The site considered here, on a methyltransferase type 12 domain-containing protein from Ktedonobacteria, is rich in aromatic and aliphatic side chains, with charged and polar groups among them. A helical minibinder must cover the greasy surface without stranding those groups away from water or a partner. All structures and outcomes below come from computation, and none has been measured.

Target sequence: MNTYYRGKRAAAYNQTWKTFSDKTLAATIATIDLERLQEIPAIKEKQPEILDVACGTGLLLQQLARLLPQADSHGIDQSPDMLIQAQKLLANMPNIHLAQGTLKGDSMATLPYQPAAFDLITCTNTFHYLDNPQAVLEGLATLLAPHGQLILEDYARRPFPFPWRTFEWFIKRIDPQHNKAYTLPEAQKICEKAGLHILAASTFSAGLVWRGWVLRAEIVRDK

Starting binder sequence: LSKSQEKLAEKDKKQYDKELDKIKKDIKKFVRKYAKDHGASEKNQEKAVQAIERAPDKMQIMTIVKLVMTGDYKQIKKLLDQ

The binder's third helix initially lies against target W17, F162, F167, F170, I174 and W210, while its first helix runs past target W169 and R173. Each design is made from the best so far, the incumbent, and compared with it. Edits always refer to binder positions.

## Design 1: F30E

With F30E, the design outperforms the starting binder in silico and becomes the incumbent. In the first helix, the old phenylalanine rests on target W169, F170 and R173. Glutamate keeps both aromatic contacts and forms a salt bridge with R173. The pose also shifts, bringing binder Y34 onto target F170, so the gain cannot be assigned to charge pairing alone. A flexible chain with a polar tip may simply suit this spot better than a ring.

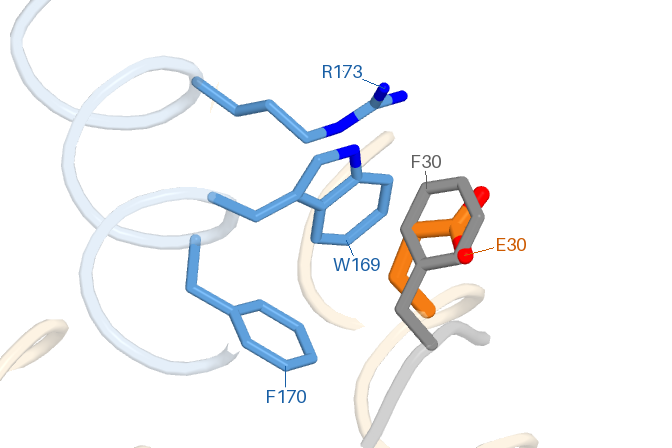
F30E beside target W169, F170 and R173, with the old side chain gray, the new one orange and target residues blue. Dashes in these pictures mark polar contacts in a single prediction; the text follows the consensus of the predictions, so the two can differ.

## Design 2: D12L and M59F

The pair D12L and M59F ranks higher, and both edits are carried forward. In the first helix, position 12 gives up a salt bridge with target R6 and lies against target D81 instead. In the third, phenylalanine retains methionine's contacts with target W17, F20 and W210 and adds T16. A flat ring plausibly fits this aromatic cluster well, although neither edit is tested alone. Elsewhere, binder K58 loses a salt bridge to target D175.

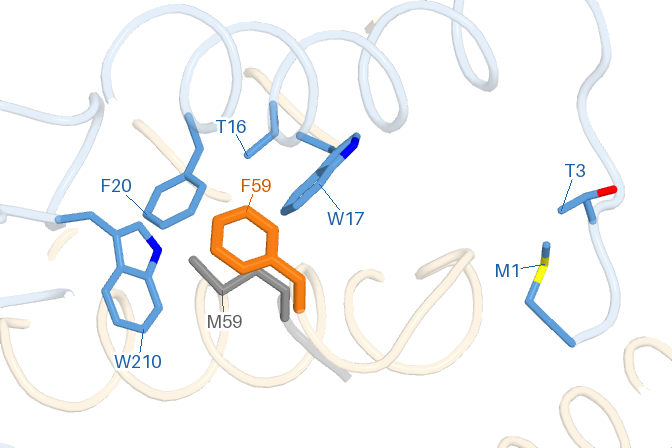
M59F among target T16, W17, F20 and W210.

## Design 3: A55G and M62R

Combining A55G with M62R ranks far worse, and no reliable pose emerges. In the incumbent, loop residue A55 only grazes target Y13, whereas M62 nestles against target I171, I174, D175 and W210. Arginine would push a charge into largely nonpolar surroundings, a likely penalty, but glycine could also loosen the loop.

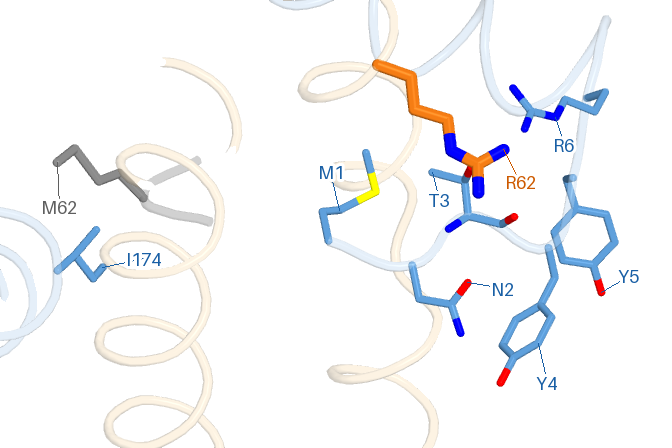
M62R overlaid on the incumbent's pose, near target Y4, Y5, R6 and I174.

## Design 4: Q60M and D81Y

Q60M with D81Y leaves the ranking essentially unchanged, and the incumbent stays. Binder Q60 touches target Y13 and hydrogen-bonds to its backbone; methionine forfeits the bond but contacts both Y13 and T16, perhaps an even trade. Binder position 81, in the fourth helix, goes from brushing target R9 to having no persistent contact.

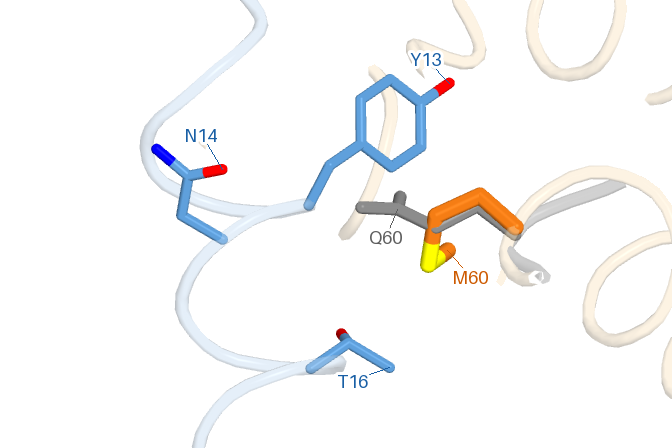
Q60M beside target Y13, N14 and T16.

## Design 5: K58I

K58I alone underperforms severely in silico, leaving the binder without a credible placement. The lysine, in the third helix, lies against target I174, a contact that might seem to invite a hydrophobic replacement. That contact does not explain the loss. Lysine's combination of an unbranched stem and a charged, water-compatible tip may be what this position needs.

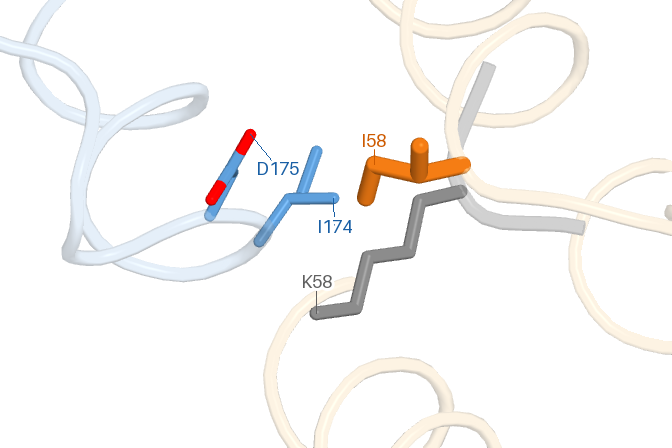
K58I overlaid on the incumbent's pose, near target I174 and D175.

## Design 6: A9E

The A9E design ranks about level with the incumbent and is not kept. Like alanine, this first-helix glutamate touches target I84, and it adds a hydrogen bond to target Q85 and a salt bridge to target K88. Such bonds may barely repay the water they displace. A backbone hydrogen bond from binder A51 to target Y13 also disappears.

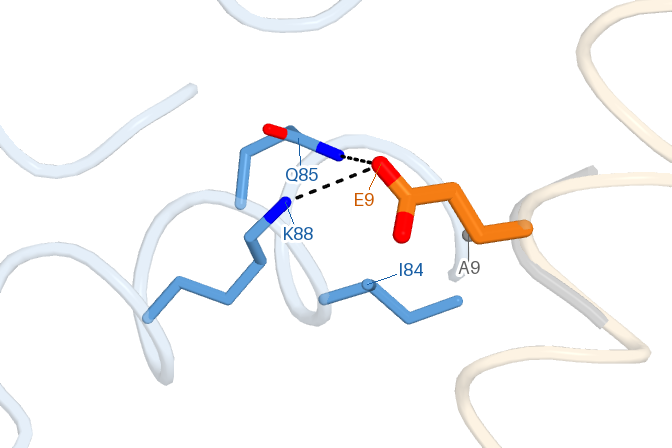
A9E beside target I84, Q85 and K88.

## Design 7: K58M and D81N

Together, K58M and D81N rank far lower and yield no dependable model of the complex. Binder D81 scarcely reaches target R9 and appeared to tolerate tyrosine, so suspicion falls on replacing K58 beside target I174. Methionine is unbranched but uncharged, which hints that lysine's charge matters, though the second edit leaves room for doubt.

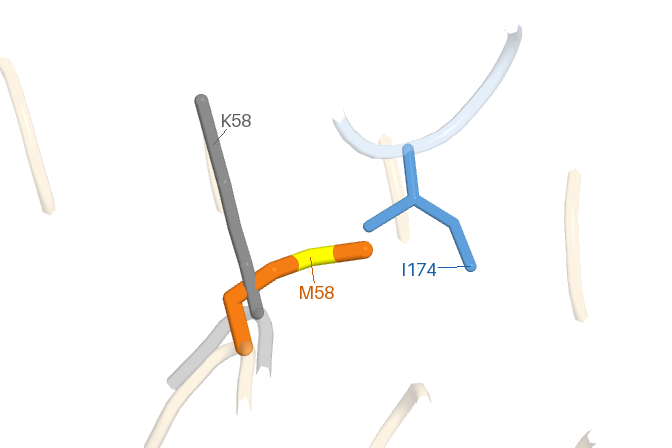
K58M overlaid on the incumbent's pose, next to target I174.

## Design 8: I27F, E53G and F59W

A design bearing I27F, E53G and F59W is predicted to bind much more weakly. At position 27, phenylalanine extends isoleucine's contact with target I174 to F170 and R173. Tryptophan at 59 keeps target W17 and W210 but loses T16 and F20, and the pose shifts. The larger rings may be crowding the interface. Position 53 has no lasting target contact either way, yet glycine could destabilize the second helix.

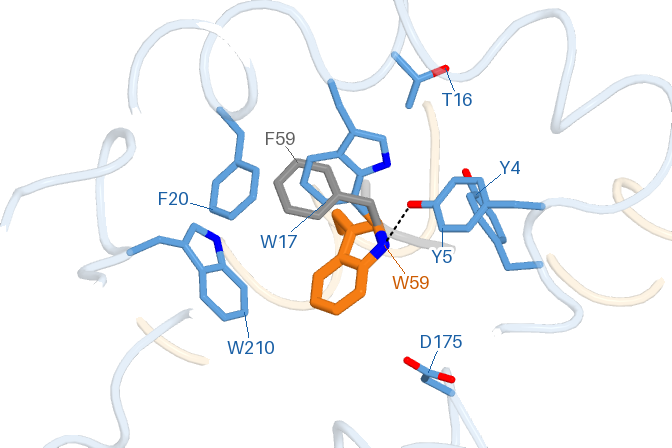
F59W among target T16, W17, F20 and W210.

## Design 9: A51E and I61Y

A51E plus I61Y underperforms by a wide margin in silico. The binder adopts a different pose, in which second-helix position 51 trades its backbone hydrogen bond to target Y13 for contact with target W169 and a salt bridge to R173. Tyrosine at 61 loses isoleucine's hold on target I174. Either edit could drive the rearrangement, and the new salt bridge does not rescue it.

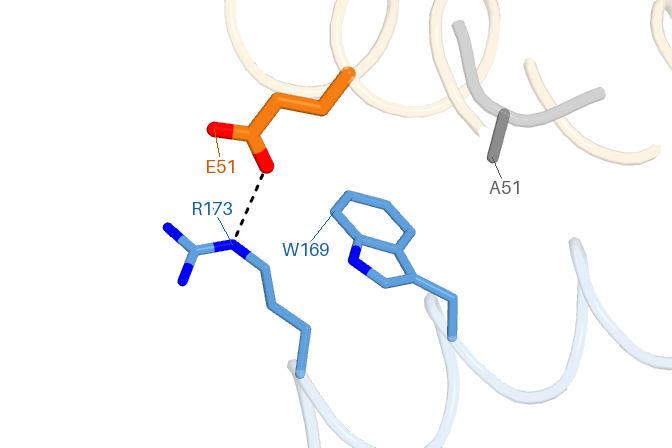
A51E near target W169 and R173, with the old binder laid onto the new pose.

## Design 10: A9S

A9S makes no appreciable difference to the ranking and is set aside. Serine preserves alanine's contact with target I84 and hydrogen-bonds to target D81, while the bond from binder A51 to target Y13 is again lost. Position 9 seems to accept polar groups without much reward.

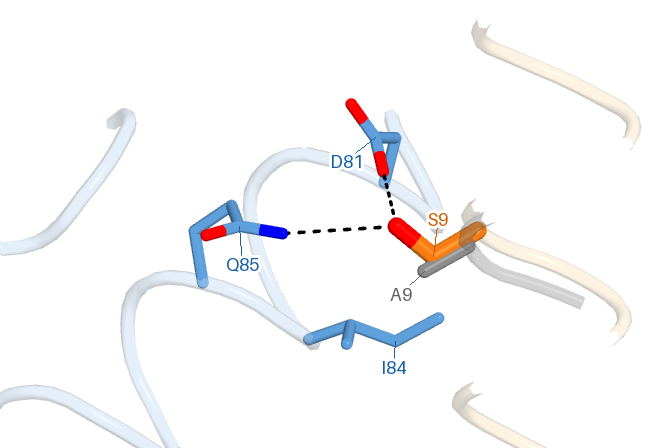
A9S beside target D81, I84 and Q85.

## Design 11: Q5N, A55L and D81I

The combination of Q5N, A55L and D81I ranks much worse, with no trustworthy pose. In the incumbent, binder Q5 hydrogen-bonds to target Q87, which the shorter asparagine might not reach. Binder A55 and D81 merely skim target Y13 and R9, respectively. Both designs that alter A55 lose their pose, so the loop may favor alanine, but neither isolates that edit.

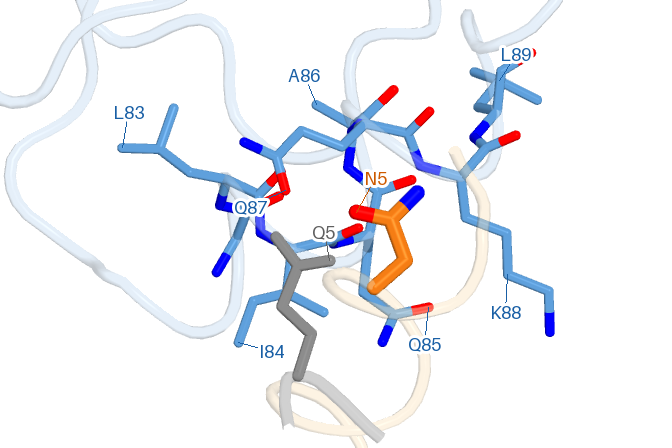
Q5N overlaid on the incumbent's pose, near target I84, Q87 and K88.

## Design 12: K58I and Q60E

Pairing K58I with Q60E also ranks far lower, and the binder finds no convincing position. The edits replace the lysine against target I174 and the glutamine bonded to target Y13's backbone. Because K58I has this effect by itself, little can be learned about glutamate at 60, except that it does not compensate.

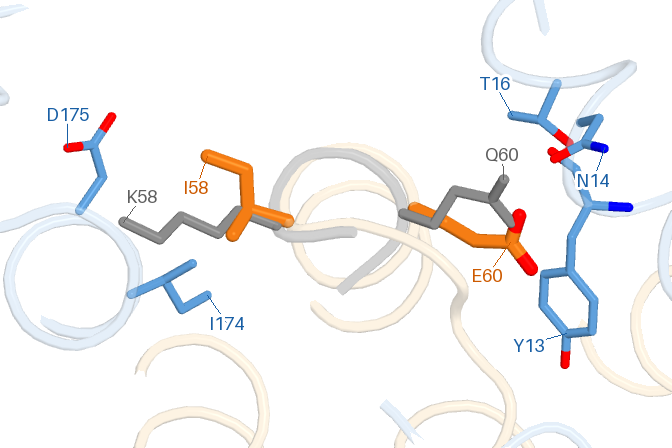
Q60E and K58I overlaid on the incumbent's pose, near target Y13, T16, I174 and D175.

## Design 13: A9E, P56D and K66L

With A9E, P56D and K66L, the binder is predicted to bind more tightly, and all three edits enter the incumbent. Third-helix K66 lies among target F162, F167 and V209 and hydrogen-bonds to the V209 backbone. Leucine sacrifices that bond, keeps those neighbors and adds target W210, plausibly a better match for such a nonpolar patch. Binder E9 again engages target Q85 and K88, while D56 in the loop makes less contact with target Y13 than proline did. Since A9E alone was neutral, the gain probably involves the other edits, which are not separated.

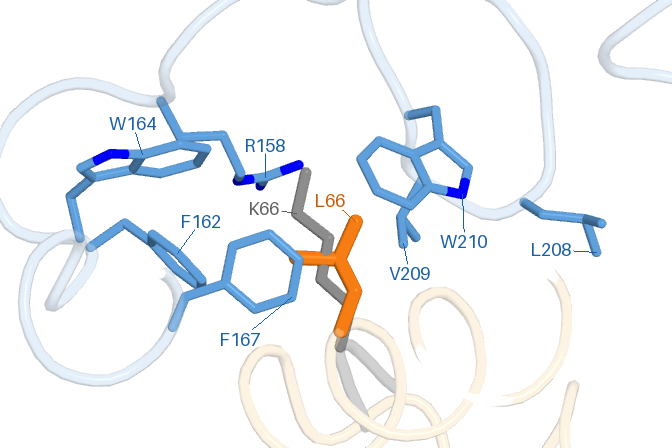
K66L among target F162, F167, V209 and W210.

## Design 14: T63M and L80D

The design with T63M and L80D is predicted to bind far more weakly. Third-helix T63 touches target W17, L208 and W210 and hydrogen-bonds to W210. Methionine loses both that bond and L208, and neighboring binder M62 slips off W210, suggesting that a small hydroxyl-bearing residue fits best. Position 80 goes from no stable contact to grazing target R9, but its new charge could also disturb the binder's fourth helix.

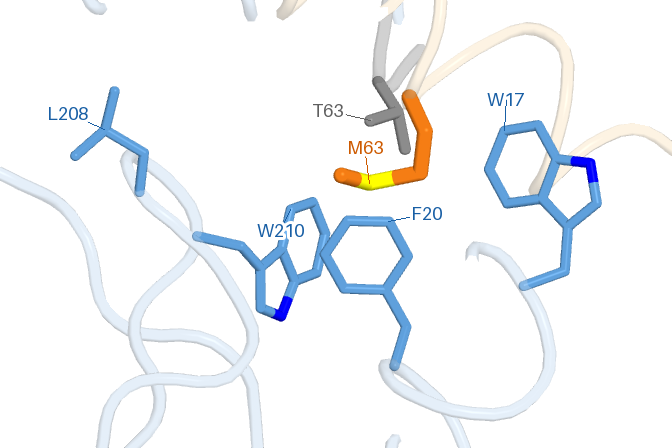
T63M among target W17, F20, L208 and W210.

## Design 15: E30R

Reversing a charge with E30R ranks neither better nor worse to any clear degree, so glutamate stays. By now binder E30 contacts target W169 and F170 without its earlier salt bridge. Arginine keeps these contacts and also lies against target R173, despite their like charges. The sign of the charge therefore seems to matter little here.

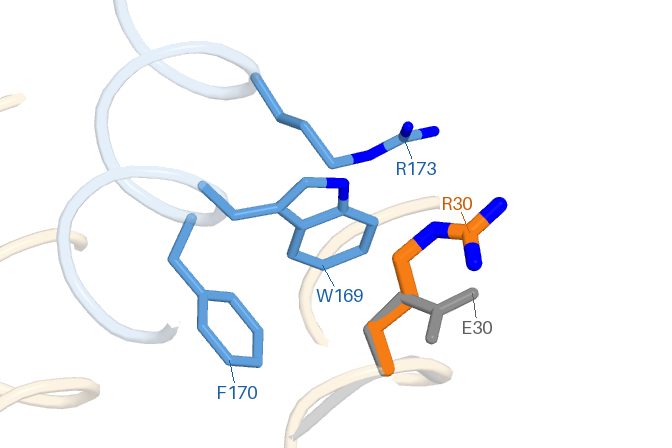
E30R beside target W169, F170 and R173.

## What the site asks of a binder

Design 13 is the best overall. It carries A9E, D12L, F30E, P56D, M59F and K66L, ranks far higher than the starting binder, and has a confidently predicted interface.

Final binder sequence: LSKSQEKLEEKLKKQYDKELDKIKKDIKKEVRKYAKDHGASEKNQEKAVQAIERADDKFQIMTIVLLVMTGDYKQIKKLLDQ

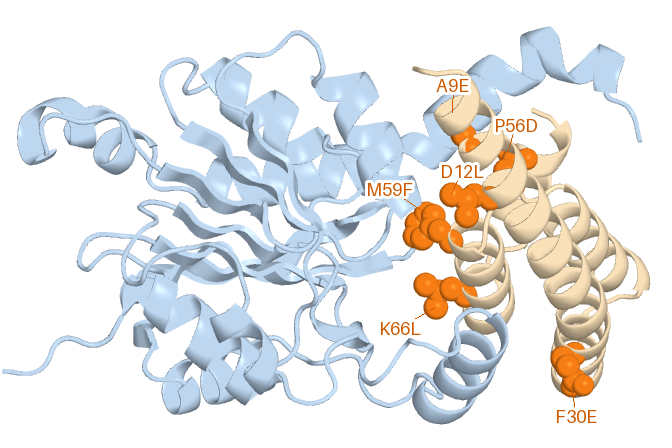
The final complex, with the target pale blue, the binder pale orange and side chains that differ from the start shown as orange spheres.

The predictions favor a largely nonpolar third helix at the heart of the interface. Its F59 meets target W17, F20 and W210; its I61 and M62 cover target I174; and its V65, L66 and M69 spread over the patch formed by target F162, F167 and F170. Within this face, the models prefer a small hydrogen-bonding threonine at 63 and, on the firmer evidence of a single edit, lysine over isoleucine at 58. On the first helix, I23 and I27 add cover for target I174, position 30 takes a flexible chain of either charge, and position 9 accepts alanine, serine or glutamate.

The predictions argue against replacing binder K58 with a hydrophobic residue. More tentatively, since these edits came with others, they disfavor charge at 62, larger rings at 27, 59 and 61, methionine at 63, and changes to A55. Added polar bonds at the periphery are not enough in themselves to improve a design.